# Mutations in a minibinder against a Methylobacterium tail terminator

The site on this tail terminator protein from Methylobacterium asks a binder to solve two chemical problems at once. A strand offers backbone groups that need hydrogen-bond partners, while the surface around it mixes aromatic rings, which favor burial, with arginines, which need water or a polar partner.

Target sequence: MAATGTEAQVLDALLGYLAGLTFDPALPVAQPGVAFAPQTGKPYLAASFHPNTAGLDGLPFDSDRTHVGLFVLTVVWPTGQGLLKPLDVAAQVRRAFPAGTRLWRNNLVVCVDEVPQVDAPIDEAPWVRIAVTIRWRVGVPAGA

Starting binder, 64 residues: DNVYVPQVKDEDGWHLNVILGKDGVYTKYKFEKLSDEEYEEIMDLADRRESIEELEEKLKELLQ

A model of the two together, with the target as the first chain:
């Protein structure tokens, strides 16, 4: 299915790029809106997509045709194994989406807007979660 | 068809990978310590390419 709306096209670009990445260890990805059954003791990456996110600093966007948002990759690890491995995976995610990364797909150019932020680990048994927040921007052609 | 360019700038210059996707096949070209002029040349090539093959040929020339 070819995506035609801006938000769907941005997600398609981000997921397409993500699909080509290799993490150590290899991890399954729970895609936004796709059924995923976590298995006890098996780590994974959870992806979530948050288009049209306004910044807390109140910065105006340069035009009403610019879309911004977040793509969050959360490292989900079994609790009780220490933080070194899940933090190392979070660093791999951060390194894979450096600020300025450009993804040309679906007649759009998605740009990673800043260095991804690695959040503090949240340990709520049976999982430890470390969110890595990737801020993206895209310009929308007139009449879109 | 798609082009992905993860990139970083440090004190030595621009460091980037150009990842070309065509028909499910991905090819990667790595560039290190590029000047601002060389970096902008690659960005312009990606923006203005007529085809993945054209872009790939020009990237190979730049690596020589």
């Amino acid at each position: 299915m070819a995506a035609t709306g801006t938000e769907a096209q941005v997600l398609d670009a981000l997921l397409g790029y993500l699909a080509g990445l290799t993490f150590d260890p290899a991890l399954p990805v729970a895609q936004p809106g796709v059924a995923f059954a976590p298995q006890t003791g098996k780590p994974y990456l959870a992806a979530s997509f948050h288009p049209n996110t306004a910044g807390l600093d109140g910065l105006p966007f340069d035009s009403d045709r610019t879309h911004v948002g977040l793509f969050v990759l959360t490292v989900v690890w079994p609790t009780g194994q220490g933080l070194l491995k899940p933090l190392d995976v979070a660093a791999q995610v951060r390194r894979a989406f450096p600020a300025g990364t450009r993804l040309w797909r679906n007649n759009l150019v998605v740009c990673v807007d800043e260095v991804p932020q690695v959040d503090a680990p949240i340990d709520e048994a049976p999982w430890v979660r470390i969110a890595v927040t990737i801020r993206w921007r895209v310009g929308v052609p007139a009449g879109a | 068809d798609n082009v992905y360019v993860p990139q970083v700038k440090d004190e030595d210059g621009w460091h980037l990978n150009v990842i070309l996707g065509k028909d499910g096949v991905y090819t990667k070209y790595k560039f290190e310590k590029l000047s601002d002029e060389e970096y902008e040349e690659i960005m312009d090539l990606a923006d203005r390419r007529e085809s993945i093959e054209e872009l790939e040929e020009k990237l190979k020339e730049l690596l020589q």

In the starting design, the binder's first strand pairs with the target strand at Arg102 and Trp104, and its first helix covers the side chains of those two residues. Each variant is made from the best design so far, called the template, and is compared with it. All structures and effects described here are computed predictions, and no binding has been measured.

(1) V5Y and Y26E are made together. Binder Val5 forms a backbone hydrogen bond with target Arg102 and lies against Trp104, while binder Tyr26 only grazes target Arg105. The pair is predicted to impair binding severely, and the variant cannot be placed reliably on the target. A tyrosine may be too bulky beside Trp104, but the two mutations cannot be separated.

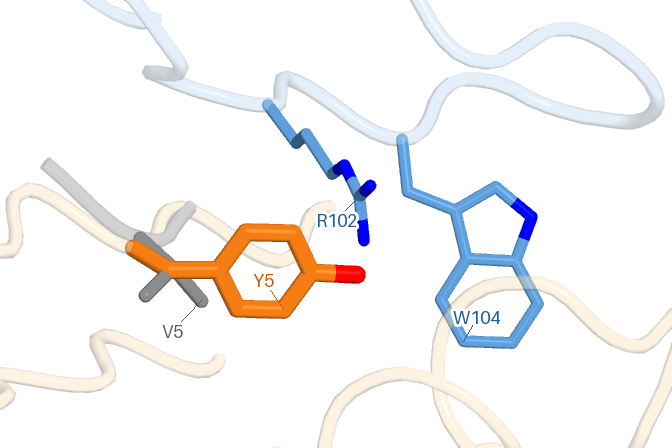
V5Y near target Arg102 and Trp104, with the old side chain in gray, the new one in orange and target residues in blue. Dashes in these pictures mark polar contacts in a single prediction; the text goes by what most predictions agree on, which may be fewer bonds.

(2) Y4V shortens a first-strand side chain that touches target Gly16, Tyr17, Leu103 and Arg105 and hydrogen-bonds to the last of these. The modelled interaction gets weaker. No dependable complex emerges, so the reason must be inferred from the template: tyrosine spans the target's helix and strand, whereas valine has neither that reach nor a hydroxyl.

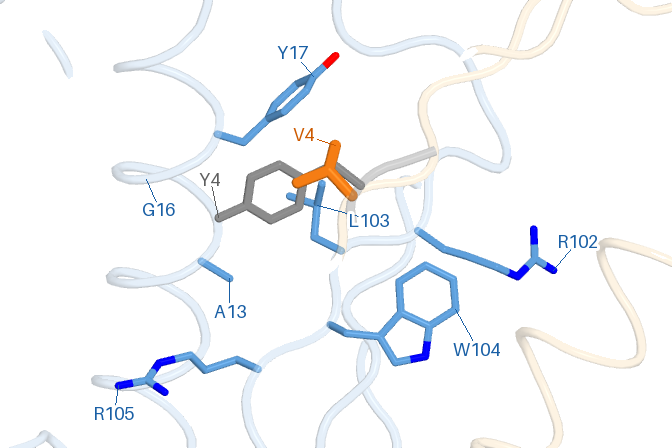
Y4V with target residues including Gly16, Tyr17, Leu103 and Arg105.

(3) P6A and Q7D alter neighbors in the first strand. Binder Pro6 rests on target Tyr17 and Pro98, and binder Gln7 contacts target Gly100 and hydrogen-bonds to its backbone. The predicted effect is strongly negative, and the binding mode becomes uncertain. Aspartate is shorter than glutamine and lacks its side-chain hydrogen-bond donor, which may matter here, although either mutation could be responsible.

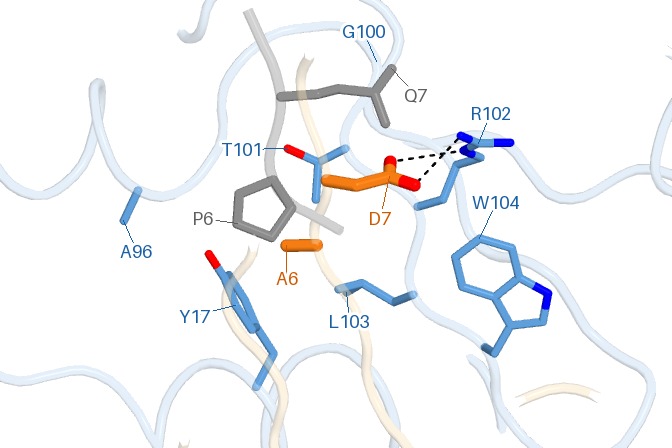
P6A and Q7D with target residues including Tyr17, Gly100 and Arg102.

(4) A46P replaces an alanine in the binder's first helix that sits against target Trp104. This variant is expected to be a much weaker binder. Its position on the target is unresolved. Proline cannot donate a helical backbone hydrogen bond and probably distorts the segment that covers the tryptophan.

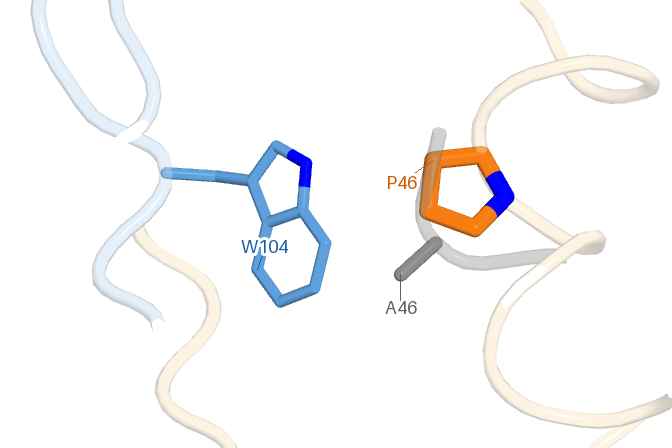
A46P beside target Trp104, with the variant laid onto the earlier design's pose.

(5) P6A is now combined with L45F. Binder Pro6 contacts target Tyr17 and Pro98, while Leu45, in the first helix, has no lasting contact with the target. The modelled interaction gets much stronger, and the variant becomes the template. Ala6 keeps only the contact with Pro98, and Phe45 stays out of the interface. Binder Ile19 now meets target Tyr17, and binder Tyr26 lies against target Ala19 and hydrogen-bonds to the Gly16 backbone. Target Arg105 loses its contact with binder Asn2 and its hydrogen bond to Tyr4, and binder Gln7 loses its bond to target Gly100. Removing proline may let the binder's sheet settle against the target helix, but a contribution from Phe45 cannot be excluded. The result also makes Q7D the likelier cause of the loss in variant 3.

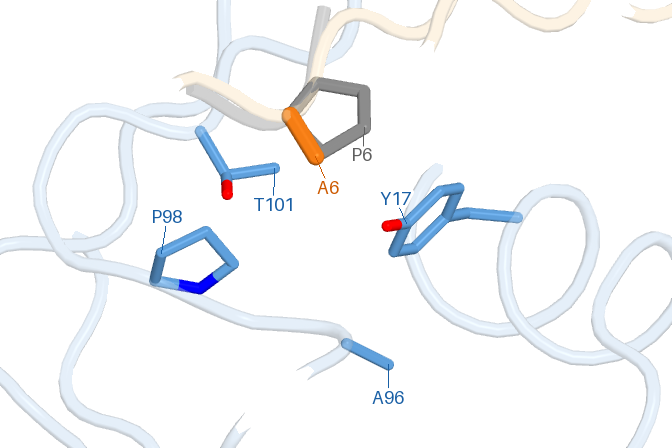
P6A with target Tyr17, Ala96, Pro98 and Thr101.

(6) Y26Q changes the third-strand tyrosine that now bonds to the backbone of target Gly16 and covers Gly16, Ala19 and Gly20. It is predicted to impair binding greatly. Gln26 only skims the two glycines, and binder Lys28 loses a hydrogen bond to target Thr22. Glycines leave the helix backbone exposed, and in this template glutamine seems unable to replace either the ring's packing or its hydrogen bond.

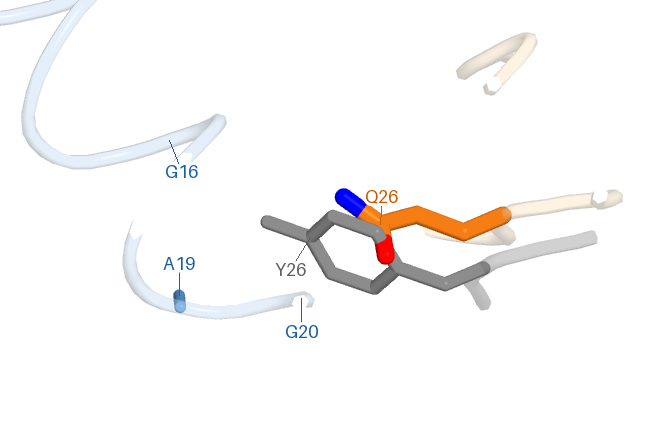
Y26Q with target Gly16, Ala19 and Gly20.

(7) N2D is paired with A46P. Binder Asn2 has only marginal contact with target Trp104 and Arg105, and binder Ala46 lies on Trp104. The predicted effect is negative. Asp2 forms a salt bridge with Arg105, but Pro46 leaves the target and the binder shifts. Binder Val3 gives up its backbone pairing and packing with Trp104 for a bond to Arg105, and binder Tyr4 trades target Tyr17 for Asp12. In light of variant 4, the proline plausibly outweighs any benefit from the new charge pair.

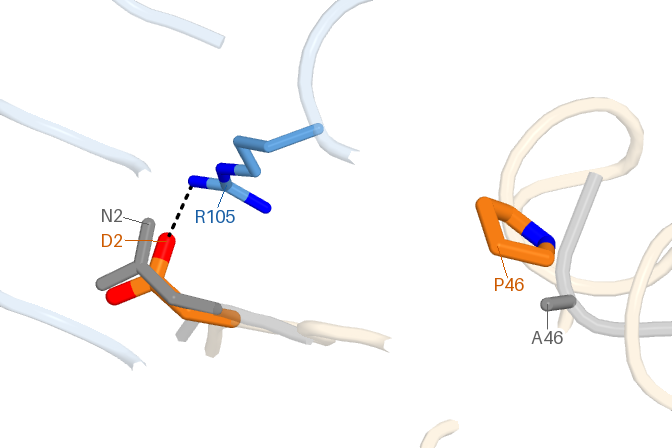
N2D and A46P with target Arg105, the old binder laid onto the new pose.

(8) Q7I and R49F make two polar positions hydrophobic. Binder Gln7 lies against target Gly100, and the binder's loop residue Arg49 brushes target Trp104. A much weaker binder is expected, with no well-defined placement on the target. Together with variant 3, this suggests that glutamine suits position 7, although neither variant tests that position alone.

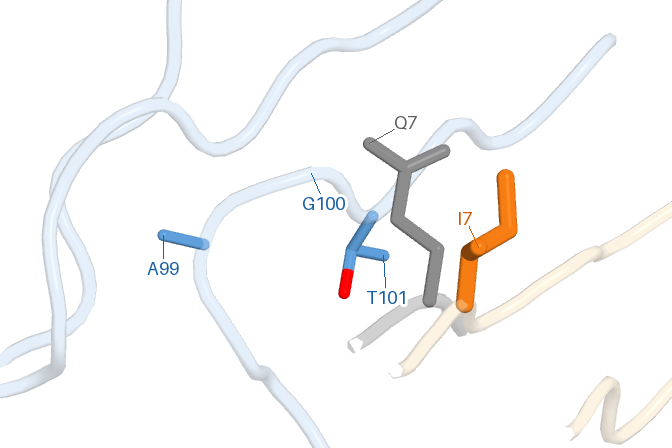
Q7I with target Ala99, Gly100 and Thr101.

(9) V8E introduces a charge where the binder's first strand meets target Pro98. The modelled interaction gets much weaker. Glu8 makes no persistent contact with the target, probably because the nonpolar proline ring offers a carboxylate nothing in exchange for lost water.

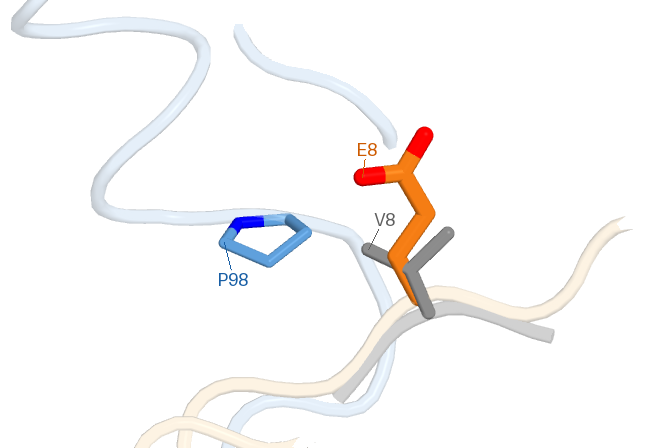
V8E beside target Pro98.

(10) Q64N shortens the binder's last residue, which has no regular contact with the target. The mutation is predicted to impair binding. Asn64 is also outside the interface, and the contacts do not explain the result.

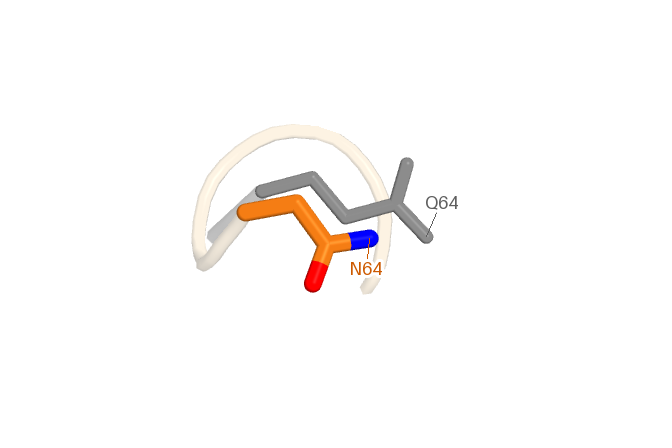
Q64N, with no target residue close enough to be drawn.

(11) Y26W enlarges the binder ring that covers target Gly16, Ala19 and Gly20 and bonds to the Gly16 backbone. The predicted effect is large and negative. Trp26 retains only a glancing contact with Gly16. Aromatic character alone is apparently insufficient: as in variant 6, the replacement fails to make the hydrogen bond to the helix backbone.

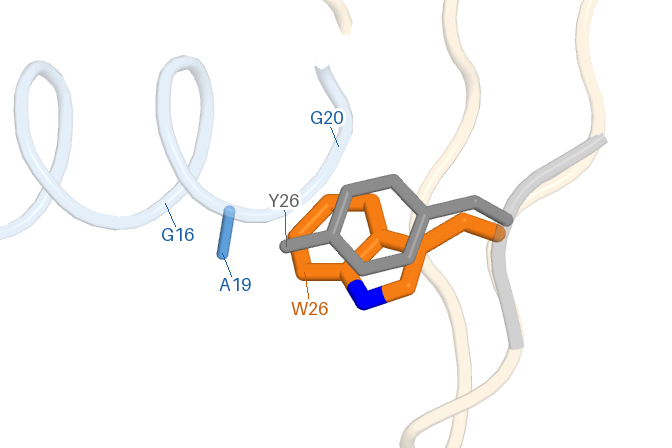
Y26W with target Gly16, Ala19 and Gly20.

(12) V3I and Y39V affect the first strand and the first helix. Binder Val3 pairs with the backbone of target Trp104 and also packs against that residue, while binder Tyr39 lightly touches target Arg102. This variant is expected to bind far more weakly. Ile3 keeps the backbone bond but loses the packing, and Val39 does not hold contact with the target. Binder Asn2 and Arg49 gain hydrogen bonds to target Arg105 and the Asn106 backbone, respectively, while binder Tyr26 loses its bond to target Gly16. The losses may outweigh the gains, but neither mutation can be singled out.

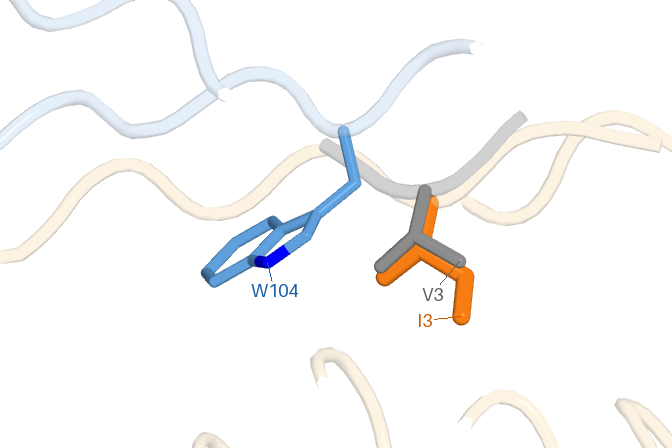
V3I beside target Trp104.

(13) F31L replaces a third-strand phenylalanine that does not consistently touch the target. Binding is predicted to be strongly impaired. Leu31 also stays off the target, and the one new contact, between binder Ile19 and target Gly20, does not account for the loss. The phenylalanine may support the binder's own fold.

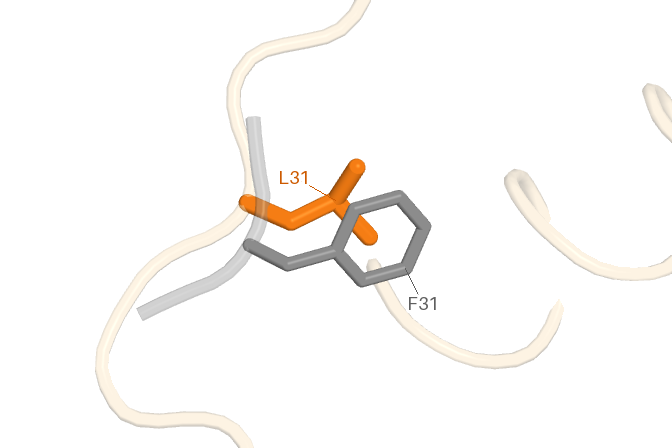
F31L, with no target residue near enough to show.

(14) G21E adds an acidic side chain at a second-strand position with no stable target contact. It is predicted to improve binding, and it joins P6A and L45F in the template. Glu21 forms a salt bridge with target Arg105, which also regains its contact with binder Asn2 and its hydrogen bond to binder Tyr4. The carboxylate probably both offsets the arginine's charge and holds its flexible side chain within reach of these partners.

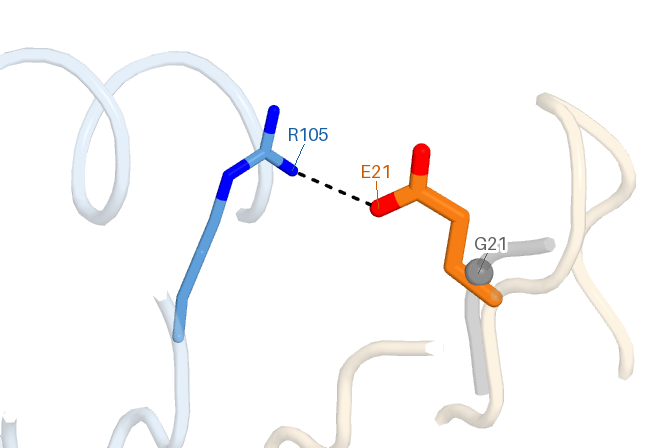
G21E beside target Arg105.

(15) E32T removes a charge from the binder's third strand, outside the interface. The modelled interaction weakens sharply. Thr32 likewise has no lasting target contact. Binder Tyr4 gains packing against target Arg105, while binder Tyr39 loses a hydrogen bond to target Arg102 and binder Asp47 loses its packing against target Trp104. An indirect effect on the first helix is possible, but the contacts give no clear cause.

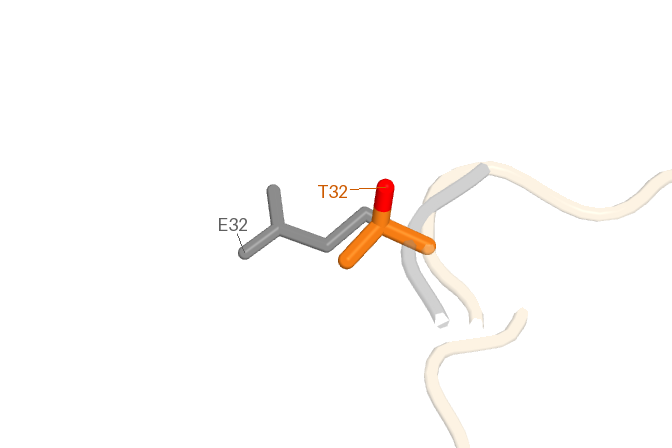
E32T, with the old binder laid onto the new pose and no target residue close enough to be drawn.

(16) Y26Q is made again, this time in the template containing Glu21, where binder Tyr26 bonds to the backbone of target Gly16 and rests on Ala19 and Gly20. Predicted binding is essentially unchanged. Gln26 now keeps the bond to Gly16, although the ring's packing is gone, as are the contacts of binder Tyr4 with target Gly16 and binder Lys28 with target Thr22. The contrast with variants 6 and 11 suggests that this hydrogen bond matters more than the ring. The Glu21 salt bridge may steady the complex enough for glutamine to make it.

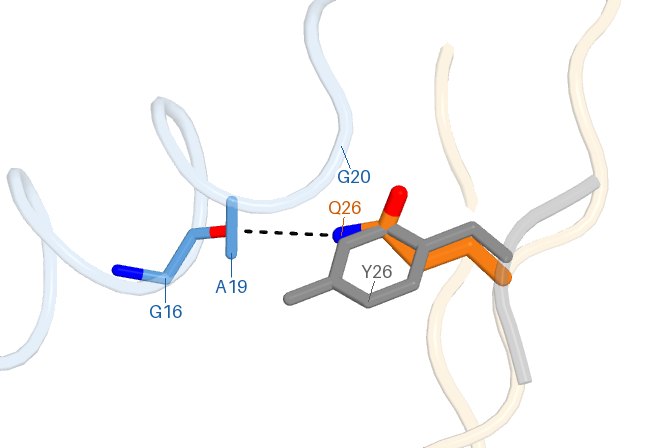
Y26Q near target Gly16, Ala19 and Gly20.

(17) E38Q neutralizes a first-helix residue that has no sustained contact with the target. The predicted effect is neutral, and the template is retained. Gln38 remains outside the interface, so this charge appears dispensable.

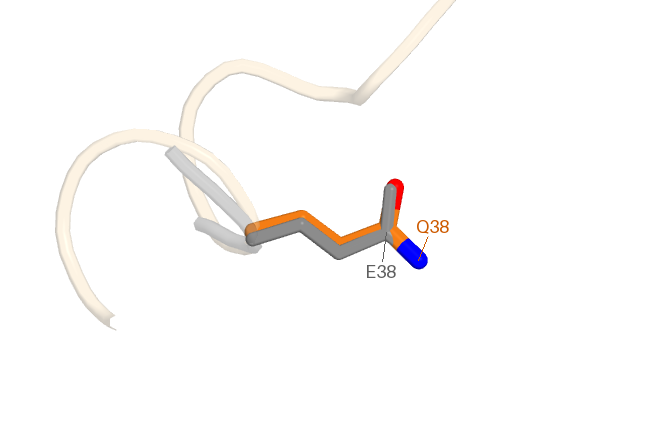
E38Q, with no target residue within drawing range.

(18) I52F enlarges a second-helix residue that does not engage the target. The modelled interaction stays about as strong, and the mutation is not carried forward. Phe52 gains no target contact. The hydrogen bond from binder Tyr39 to target Arg102 disappears, which suggests that its loss alone does not explain variant 15.

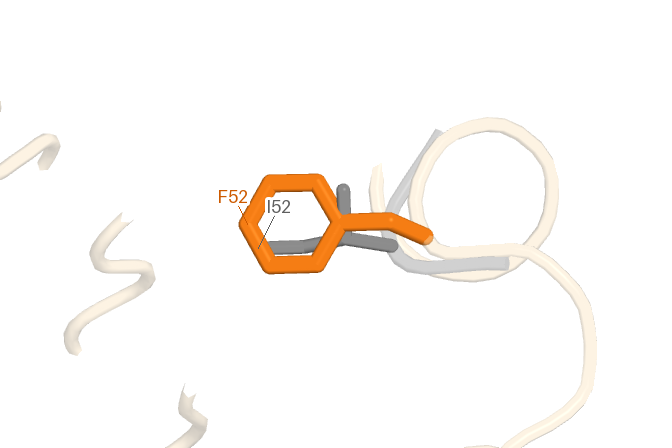
I52F, with no target residue close enough to appear.

(19) Y26Q is combined with E53D. Binder Tyr26 bonds to the target Gly16 backbone and covers Ala19 and Gly20, while Glu53, in the second helix, is off the interface. The variant is expected to bind about as well as the template, which is kept. As in variant 16, Gln26 preserves the bond to Gly16 and binder Lys28 loses its bond to target Thr22. Asp53 forms no lasting contact. This again points to the bond with Gly16 as the more important feature of position 26.

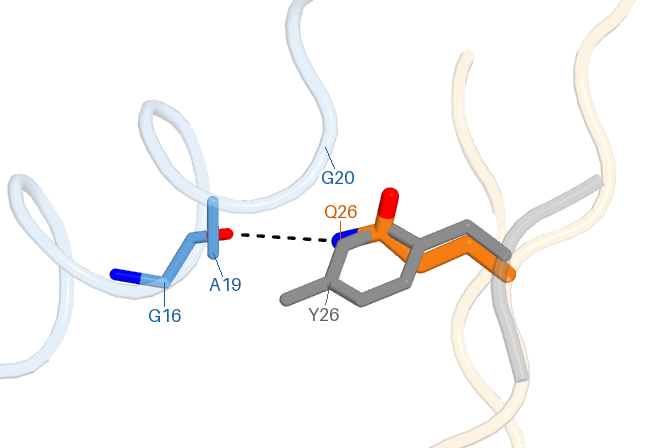
Y26Q alongside target Gly16, Ala19 and Gly20.

The best design overall is variant 14, which carries P6A, G21E and L45F. It is predicted to be a much stronger binder than the starting design, and its interface is modelled with confidence.

Final sequence: DNVYVAQVKDEDGWHLNVILEKDGVYTKYKFEKLSDEEYEEIMDFADRRESIEELEEKLKELLQ

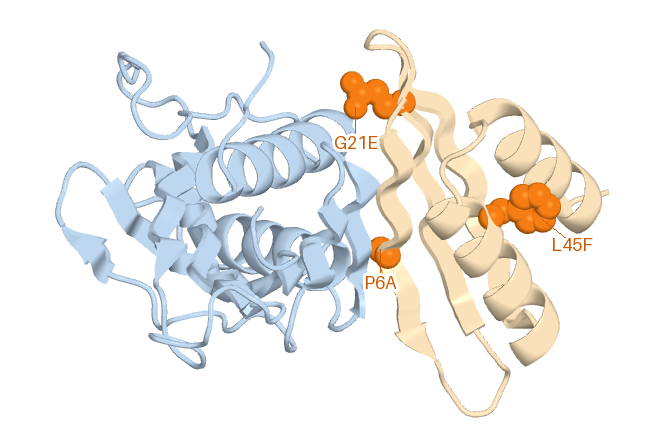
The whole final complex, with the target in pale blue, the binder in pale orange and the side chains that differ from the start as orange spheres.

The predictions favor a binder strand that pairs with the backbone of target Trp104 and Arg102 through valines at positions 3 and 5. Along that strand they favor tyrosine at position 4 to span the target's helix and strand, a nonpolar side chain at position 8 against target Pro98 and, less certainly, glutamine at position 7. Alanine at position 6 is favored in combination with phenylalanine at position 45. Target Trp104 is covered by binder Met43, Ala46 and Asp47 from an unbroken helix, and target Arg105 is well served by a glutamate at binder position 21. Position 26 appears to need a donor that reaches the backbone of target Gly16: tyrosine serves with or without Glu21, and glutamine only with it.

The predictions disfavor proline at position 46, glutamate at position 8, valine at position 4 and tryptophan at position 26. They also argue for keeping binder Phe31, Glu32 and Gln64, since mutations at these positions weaken the modelled interaction even though they lie outside the interface.